# Designing a minibinder for a GIY-YIG nuclease family protein

The target is a GIY-YIG nuclease family protein from Alphaproteobacteria.

Target sequence: MRTYFVYILASQPHGTLYVGVTNDLLSRVEAHRNGEGSKFTSRYNVGLLVHYELFTDIEQAIQREKSLKRYRRDWKINLIERENPNWQDLYPKLRALPGNASDAPGAGLGPRDKPEDDNG

Starting binder, the first template: NPPPPEEEEENAPLDPEEREAYREYLRAKLRRMRRRGHSRRTIRRVRREFRRAKTEKEAYAVFDKYFGLPND

Predicted starting complex, target first:
Amino acid sequence: MRTYFVYILASQPHGTLYVGVTNDLLSRVEAHRNGEGSKFTSRYNVGLLVHYELFTDIEQAIQREKSLKRYRRDWKINLIERENPNWQDLYPKLRALPGNASDAPGAGLGPRDKPEDDNG
Amino acid sequence: NPPPPEEEEENAPLDPEEREAYREYLRAKLRRMRRRGHSRRTIRRVRREFRRAKTEKEAYAVFDKYFGLPND
Repeated sequence: MRTYFVYILASQPHGTLYVGVTNDLLSRVEAHRNGEGSKFTSRYNVGLLVHYELFTDIEQAIQREKSLKRYRRDWKINLIERENPNWQDLYPKLRALPGNASDAPGAGLGPRDKPEDDNG
Repeated sequence: NPPPPEEEEENAPLDPEEREAYREYLRAKLRRMRRRGHSRRTIRRVRREFRRAKTEKEAYAVFDKYFGLPND
């Protein structure tokens, strides 16, 4: 079973907004923050993760992404502020979740990770 | 700096990882079409149009054309 995320990035509170979809939110947001995600987010310095929604069905995730992309700017702001009124960057908390606590991607404790024989 | 127009965002090139998610969606939809008996010609047409889509707007136009609006 795969998980998918529909997410919103911001340049700053009430700043430039970007809506995306991914099957690896941590990696995707990190790419945007490093200027390696998209030309739009790099050009407008958009990298704060201010909202995300989890899905287990790709069709629902894509439908949601399309819906959010068509939201008026005010509606996107209201959506963000419903659960994140201070526009906090959610990326550090996401990175600190169990399975993502180490510096190395895929080094978590989850059952989907297969231990290698080496201790690297 | 003022926020960019929303039109500029949707006309941005589709990045590779977002394209992967869209391709998974396309795959799921095409699998359903095959189970419902849609012709191979129709399925090839949908794939071809998606391959030609360079932007988010173009990709969603393909999805709307063949699968309908995701919400209303």

All structures and binding effects described here are computed, not measured.

## 1. Mutant L69S

What does serine do in the binder's C-terminal loop?

Result: Predicted affinity is essentially unchanged, and the template stays. Leu69 only grazes target Lys66, and Ser69 has no lasting contact. Losses elsewhere, including the salt bridge from binder Lys29 to target Glu59, carry no evident cost.

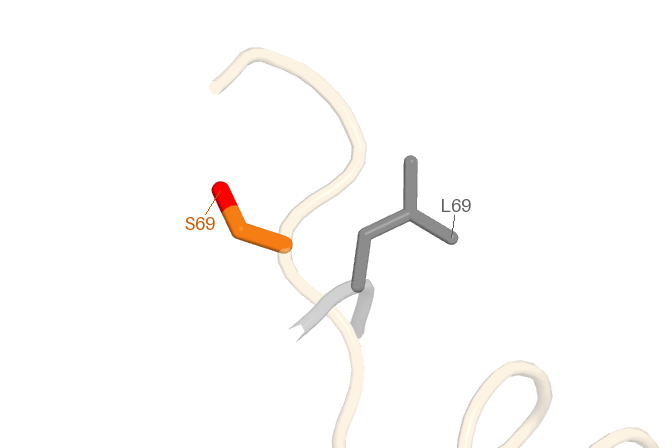
L69S, with the old binder overlaid on the new pose: old side chain gray, new orange, and target residues blue, though none is near enough to draw here. Only one of the repeated predictions is pictured each time, with dashes for its possible hydrogen bonds; a bond that most other predictions lack is treated as absent in the text.

## 2. Mutant A21D+E24A+E56N+N71E

What follows from rearranging acidic residues across helix 2, helix 4 and the tail?

Result: The mutant is predicted to bind worse and is set aside. In the template, Ala21 touches target Val21, Glu24 pairs with target Arg2, Glu56 pairs with target Lys69, and Asn71 rests on target Ser67. The mutant cannot be placed reliably, so its contacts are unknown and no single swap can be blamed.

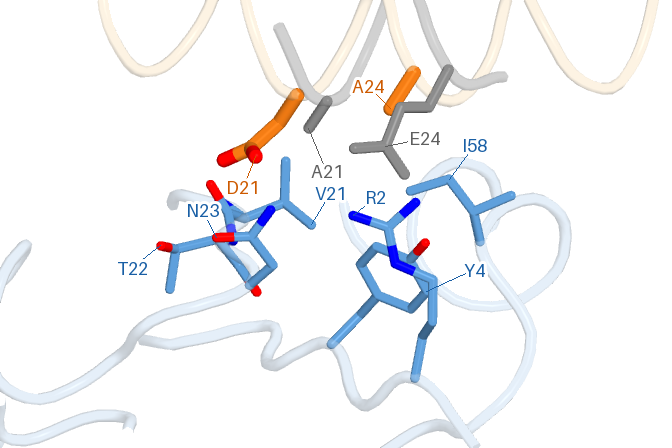
A21D and E24A with target Arg2, Tyr4, Val21 and Asn23.

## 3. Mutant E17D+Y25E+E56D+D64K

How do two shortened acids and two charge changes in helices 2 and 4 fare?

Result: The calculation strongly disfavors them. The template's Glu17 and Glu56 form salt bridges with target Arg28 and Lys69, its Tyr25 lies against target Glu59 and Ile62, and its Asp64 has no steady partner. Glu25 might repel target Glu59, but without a dependable pose or separate swaps this is conjecture.

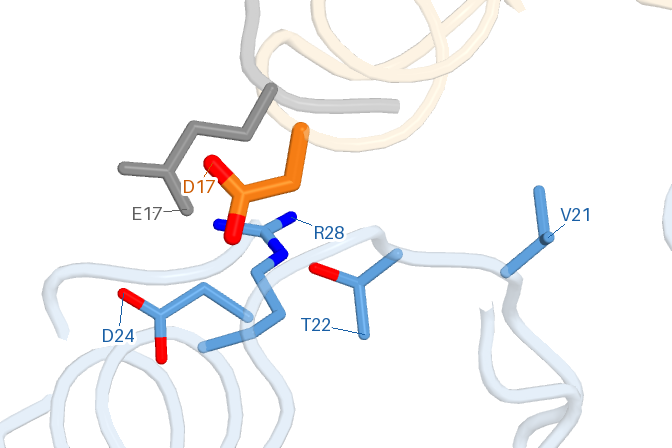
E17D with target Val21, Thr22, Asp24 and Arg28.

## 4. Mutant A21I

What happens when an alanine in helix 2 becomes isoleucine?

Result: The swap is expected to enhance affinity greatly, and this mutant becomes the template. Ala21 reaches only target Val21, whereas Ile21 also covers target Thr22 and Asn23. The larger nonpolar side chain probably buries surface that a methyl group leaves open, outweighing the loss of binder Asp15's hydrogen bond to target Tyr18.

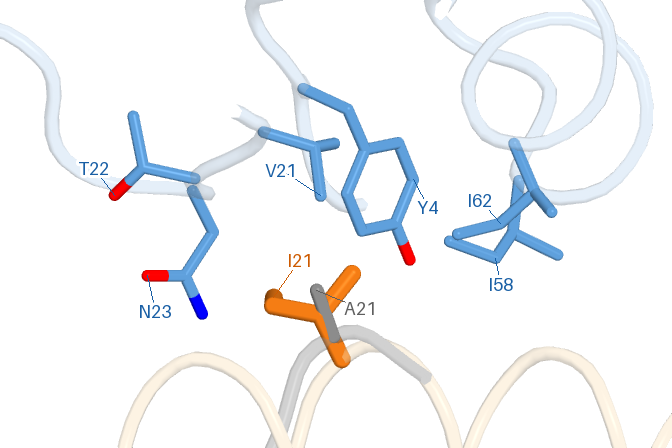
A21I with target Tyr4, Val21, Thr22 and Asn23.

## 5. Mutant E10Y+A12S+K29R+E56H

What comes of swaps spread over helix 1, the following loop, and helices 2 and 4?

Result: The mutant is predicted to bind better, and all four swaps enter the template. Unlike Glu10, Tyr10 engages the target, lying against its Lys69 and Arg70. Ser12 brushes target Tyr18 and Phe40, while Arg29 touches target Glu59 without Lys29's salt bridge.

His56 trades Glu56's salt bridge to target Lys69 for packing and removes a negative charge beside target Glu65. Added packing and reduced repulsion may both help, but no swap is isolated.

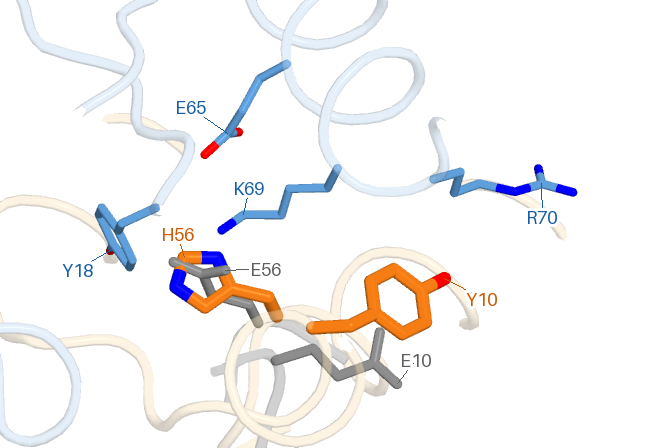
E56H and E10Y with target Tyr18, Glu65, Lys69 and Arg70.

## 6. Mutant P5A

Does replacing a proline in the N-terminal loop matter?

Result: The calculation shows no real preference, so the template keeps Pro5. Its faint contact with target Thr16 and Phe40 disappears with alanine and apparently contributes little.

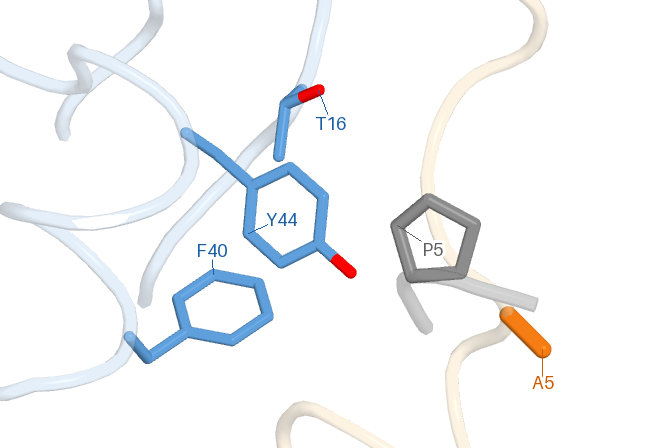
P5A with target Thr16, Phe40 and Tyr44.

## 7. Mutant E6K+E9L+I21V+Y25I

What if helix 1 exchanges two acids while two side chains in helix 2 shrink?

Result: The combination is expected to reduce affinity sharply and is dropped. Lys6 loses Glu6's salt bridge to target Arg73. Leu9 still packs, but lacks Glu9's salt bridge to target Lys69 and hydrogen bond to the target's Val19 backbone. Val21 on the binder no longer reaches target Thr22 and Asn23, and Ile25 loses target Glu59. Binder Glu8 also releases target Arg43 and Tyr44. Any of these losses could contribute.

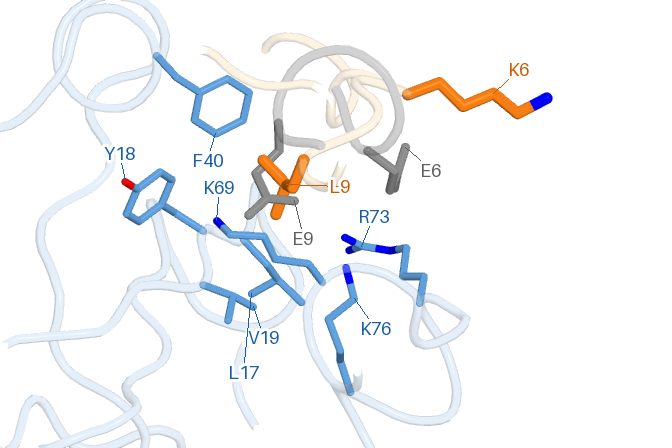
E9L and E6K with target Tyr18, Val19, Phe40, Lys69 and Arg73.

## 8. Mutant P5Q

How does glutamine fare at loop position 5?

Result: Predicted binding stays level, and the swap is not kept. Where Pro5 makes only glancing contact, Gln5 hydrogen-bonds to target Thr16 and leans on target Tyr44. An exposed hydrogen bond may gain little because it replaces bonds to water.

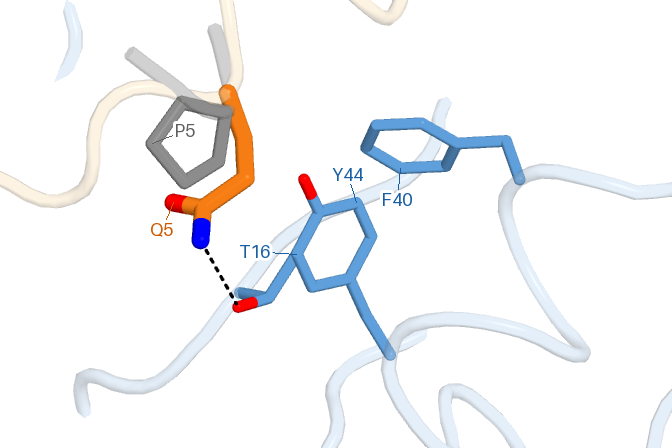
P5Q with target Thr16, Phe40 and Tyr44.

## 9. Mutant P5W+S12Y+I21M+D64Q

What do aromatic loop residues do alongside methionine in helix 2 and glutamine in helix 4?

Result: This mutant is disfavored by the calculation. Trp5 and Tyr12 turn light contacts with target Phe40 into firmer ones, and Met21 adds target Tyr4 to isoleucine's partners. However, Gln64 loses Asp64's salt bridge to target Lys66, and binder Phe63 comes off target Ile62. The losses may outweigh the new packing, though the swaps cannot be judged individually.

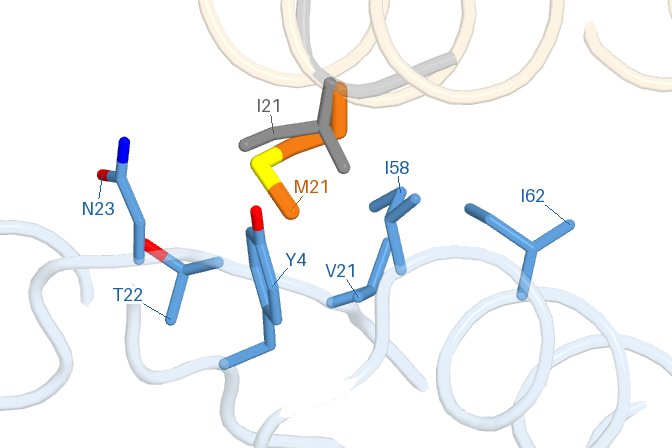
I21M with target Tyr4, Val21, Thr22 and Asn23.

## 10. Mutant E9W

What is the effect of tryptophan in place of this helix 1 glutamate?

Result: The mutant is predicted to bind worse, so Glu9 stays. Trp9 still lies against target Tyr18 and Phe40, but forms neither the hydrogen bond to the target's Val19 backbone nor the salt bridge to its Lys69. Leu9 in mutant 7 loses the same bonds, suggesting that this site prefers a carboxylate to nonpolar bulk.

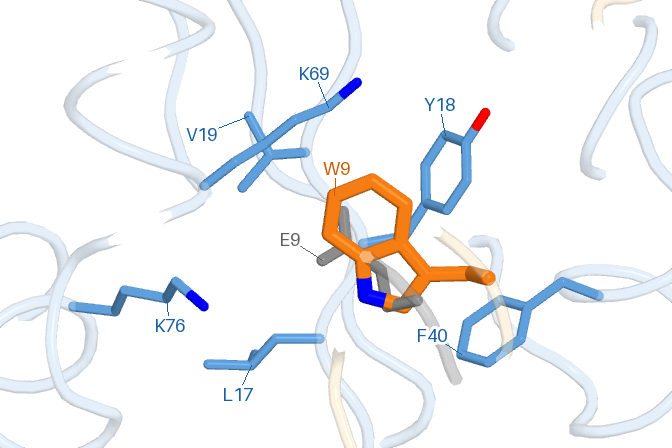
E9W with target Tyr18, Val19, Phe40 and Lys69.

## 11. Mutant I21F

How does an aromatic ring compare with isoleucine in helix 2?

Result: Expected affinity is about the same, and Ile21 remains. Phe21 keeps isoleucine's partners and adds target Tyr4, Ile58 and Ile62. Meanwhile, binder Glu24 and Phe63 lose their packing against target Tyr4 and Ile62, respectively, so the ring may largely take over surface that is already covered.

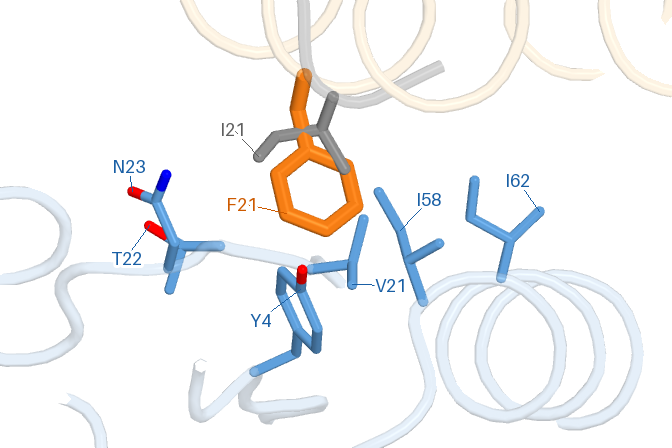
I21F with target Tyr4, Val21, Thr22, Asn23, Ile58 and Ile62.

## 12. Mutant P13E

What does an acid do in the loop between helices 1 and 2?

Result: The swap is favored by the calculation and joins the template. Pro13 has no lasting target contact, whereas Glu13 lies along target Lys39 and forms a salt bridge with it. This added charge pair is the likely source of the gain.

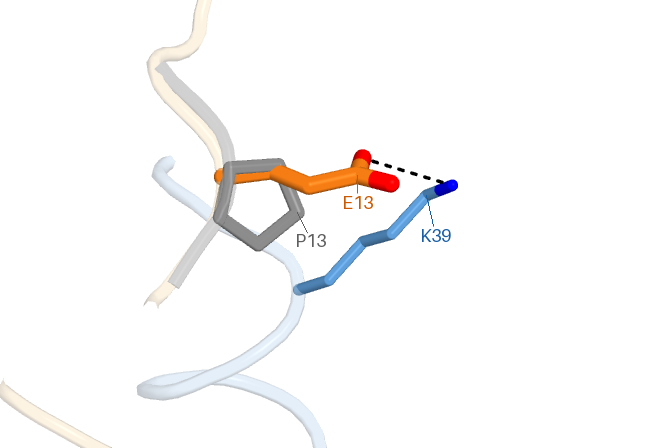
P13E with target Lys39.

## 13. Mutant E18A

What changes when Glu18 in helix 2 is trimmed to alanine?

Result: The swap is expected to reduce affinity and is not kept. Glu18 hydrogen-bonds to target Tyr18 and pairs with target Arg28, while Ala18 merely skims target Val21. Losing these polar bonds probably matters, as may the lost salt bridges from binder Arg32 and Asp64 to target Glu59 and Lys66.

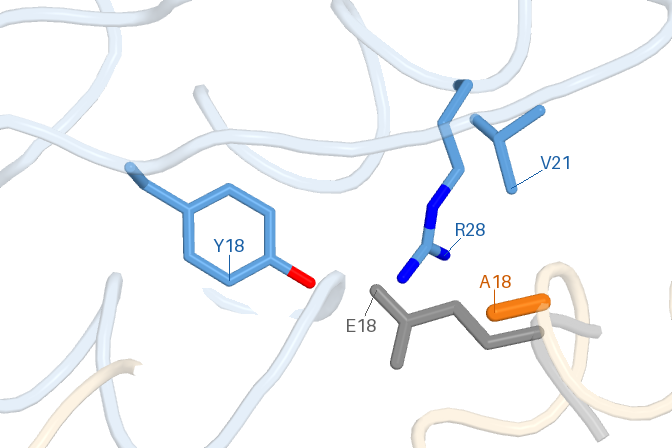
E18A with target Tyr18, Val21 and Arg28.

## 14. Mutant F63L

How does leucine compare with phenylalanine in helix 4?

Result: Binding is predicted to be worse, so Phe63 stays. Its ring rests on target Ile62, which Leu63 scarcely reaches, probably leaving nonpolar surface less covered. Binder Glu18 also loses its salt bridge to target Arg28 and sits near the like charge of target Glu65.

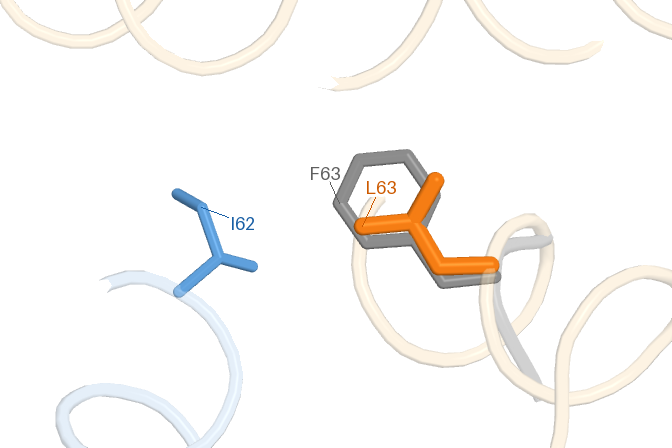
F63L with target Ile62.

## 15. Mutant Y25F

Does the hydroxyl of Tyr25 in helix 2 matter?

Result: Computed affinity hardly moves, and the template is unchanged. Both rings lie across target Ile58, Glu59 and Ile62, so the hydroxyl appears dispensable.

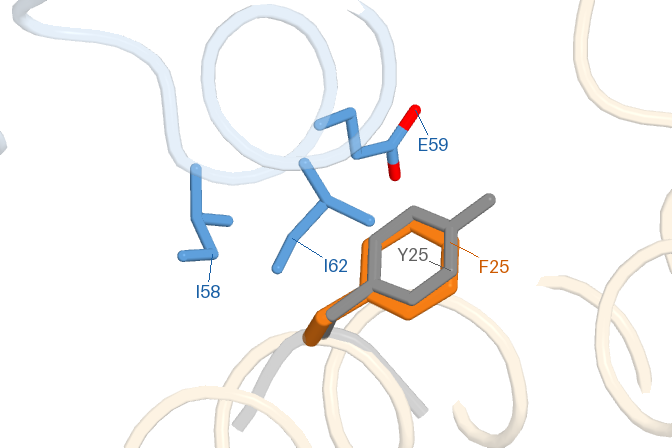
Y25F with target Ile58, Glu59 and Ile62.

## 16. Mutant Y25T

What about threonine at the same position?

Result: The mutant is predicted to bind far worse, and Tyr25 is retained. Thr25 touches target Glu59 and Ile62 but not Ile58. That small change in contacts does not by itself explain so large a drop. Threonine probably buries much less surface than a ring, and it is also less suited to a helix.

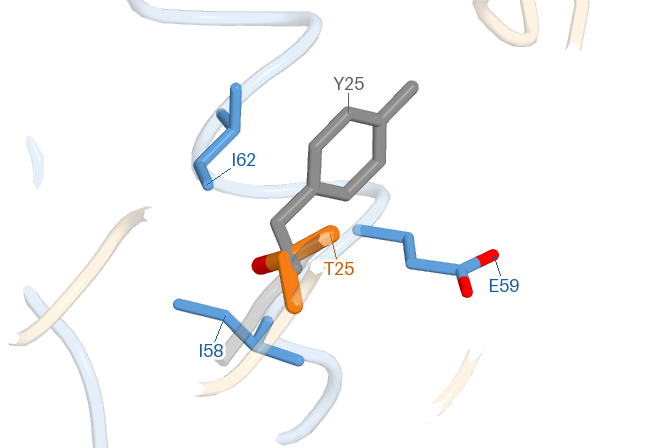
Y25T with target Ile58, Glu59 and Ile62.

## What this target wants from a binder

The best design is mutant 12, which carries E10Y+A12S+P13E+A21I+K29R+E56H and is predicted to bind far better than the start, with a confidently modelled interface.

Final sequence: NPPPPEEEEYNSELDPEEREIYREYLRARLRRMRRRGHSRRTIRRVRREFRRAKTHKEAYAVFDKYFGLPND

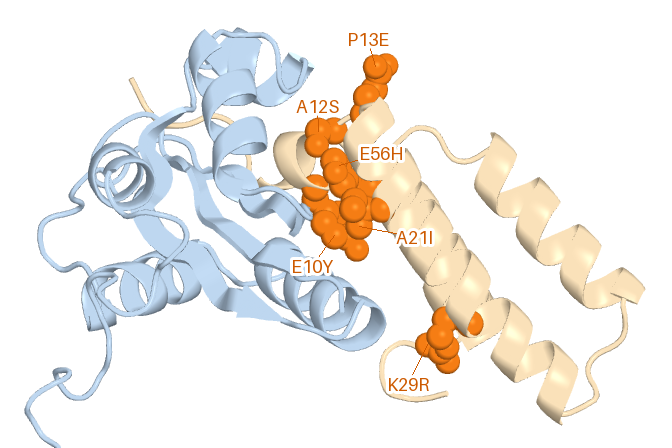
The final complex, with the target pale blue, the binder pale orange and side chains that differ from the start as orange spheres.

The predictions favor nonpolar cover over target Val21, Ile58 and Ile62. On the binder, that means isoleucine or phenylalanine at 21, an aromatic ring at 25, and phenylalanine at 63.

Around this patch they favor glutamates at binder positions 9, 13 and 18, facing target Lys69, Lys39 and Arg28, respectively. Glu9 and Glu18 also supply hydrogen bonds. Binder Tyr10, Ser12, Arg29 and His56 are supported only as a group, while the single swaps at 5 and 69 make little difference.

The predictions argue against alanine at 18 or 21, threonine at 25, leucine at 63, and trading Glu9's polar bonds for bulk. Extra contacts alone do not ensure better predicted binding, especially when existing ones are lost.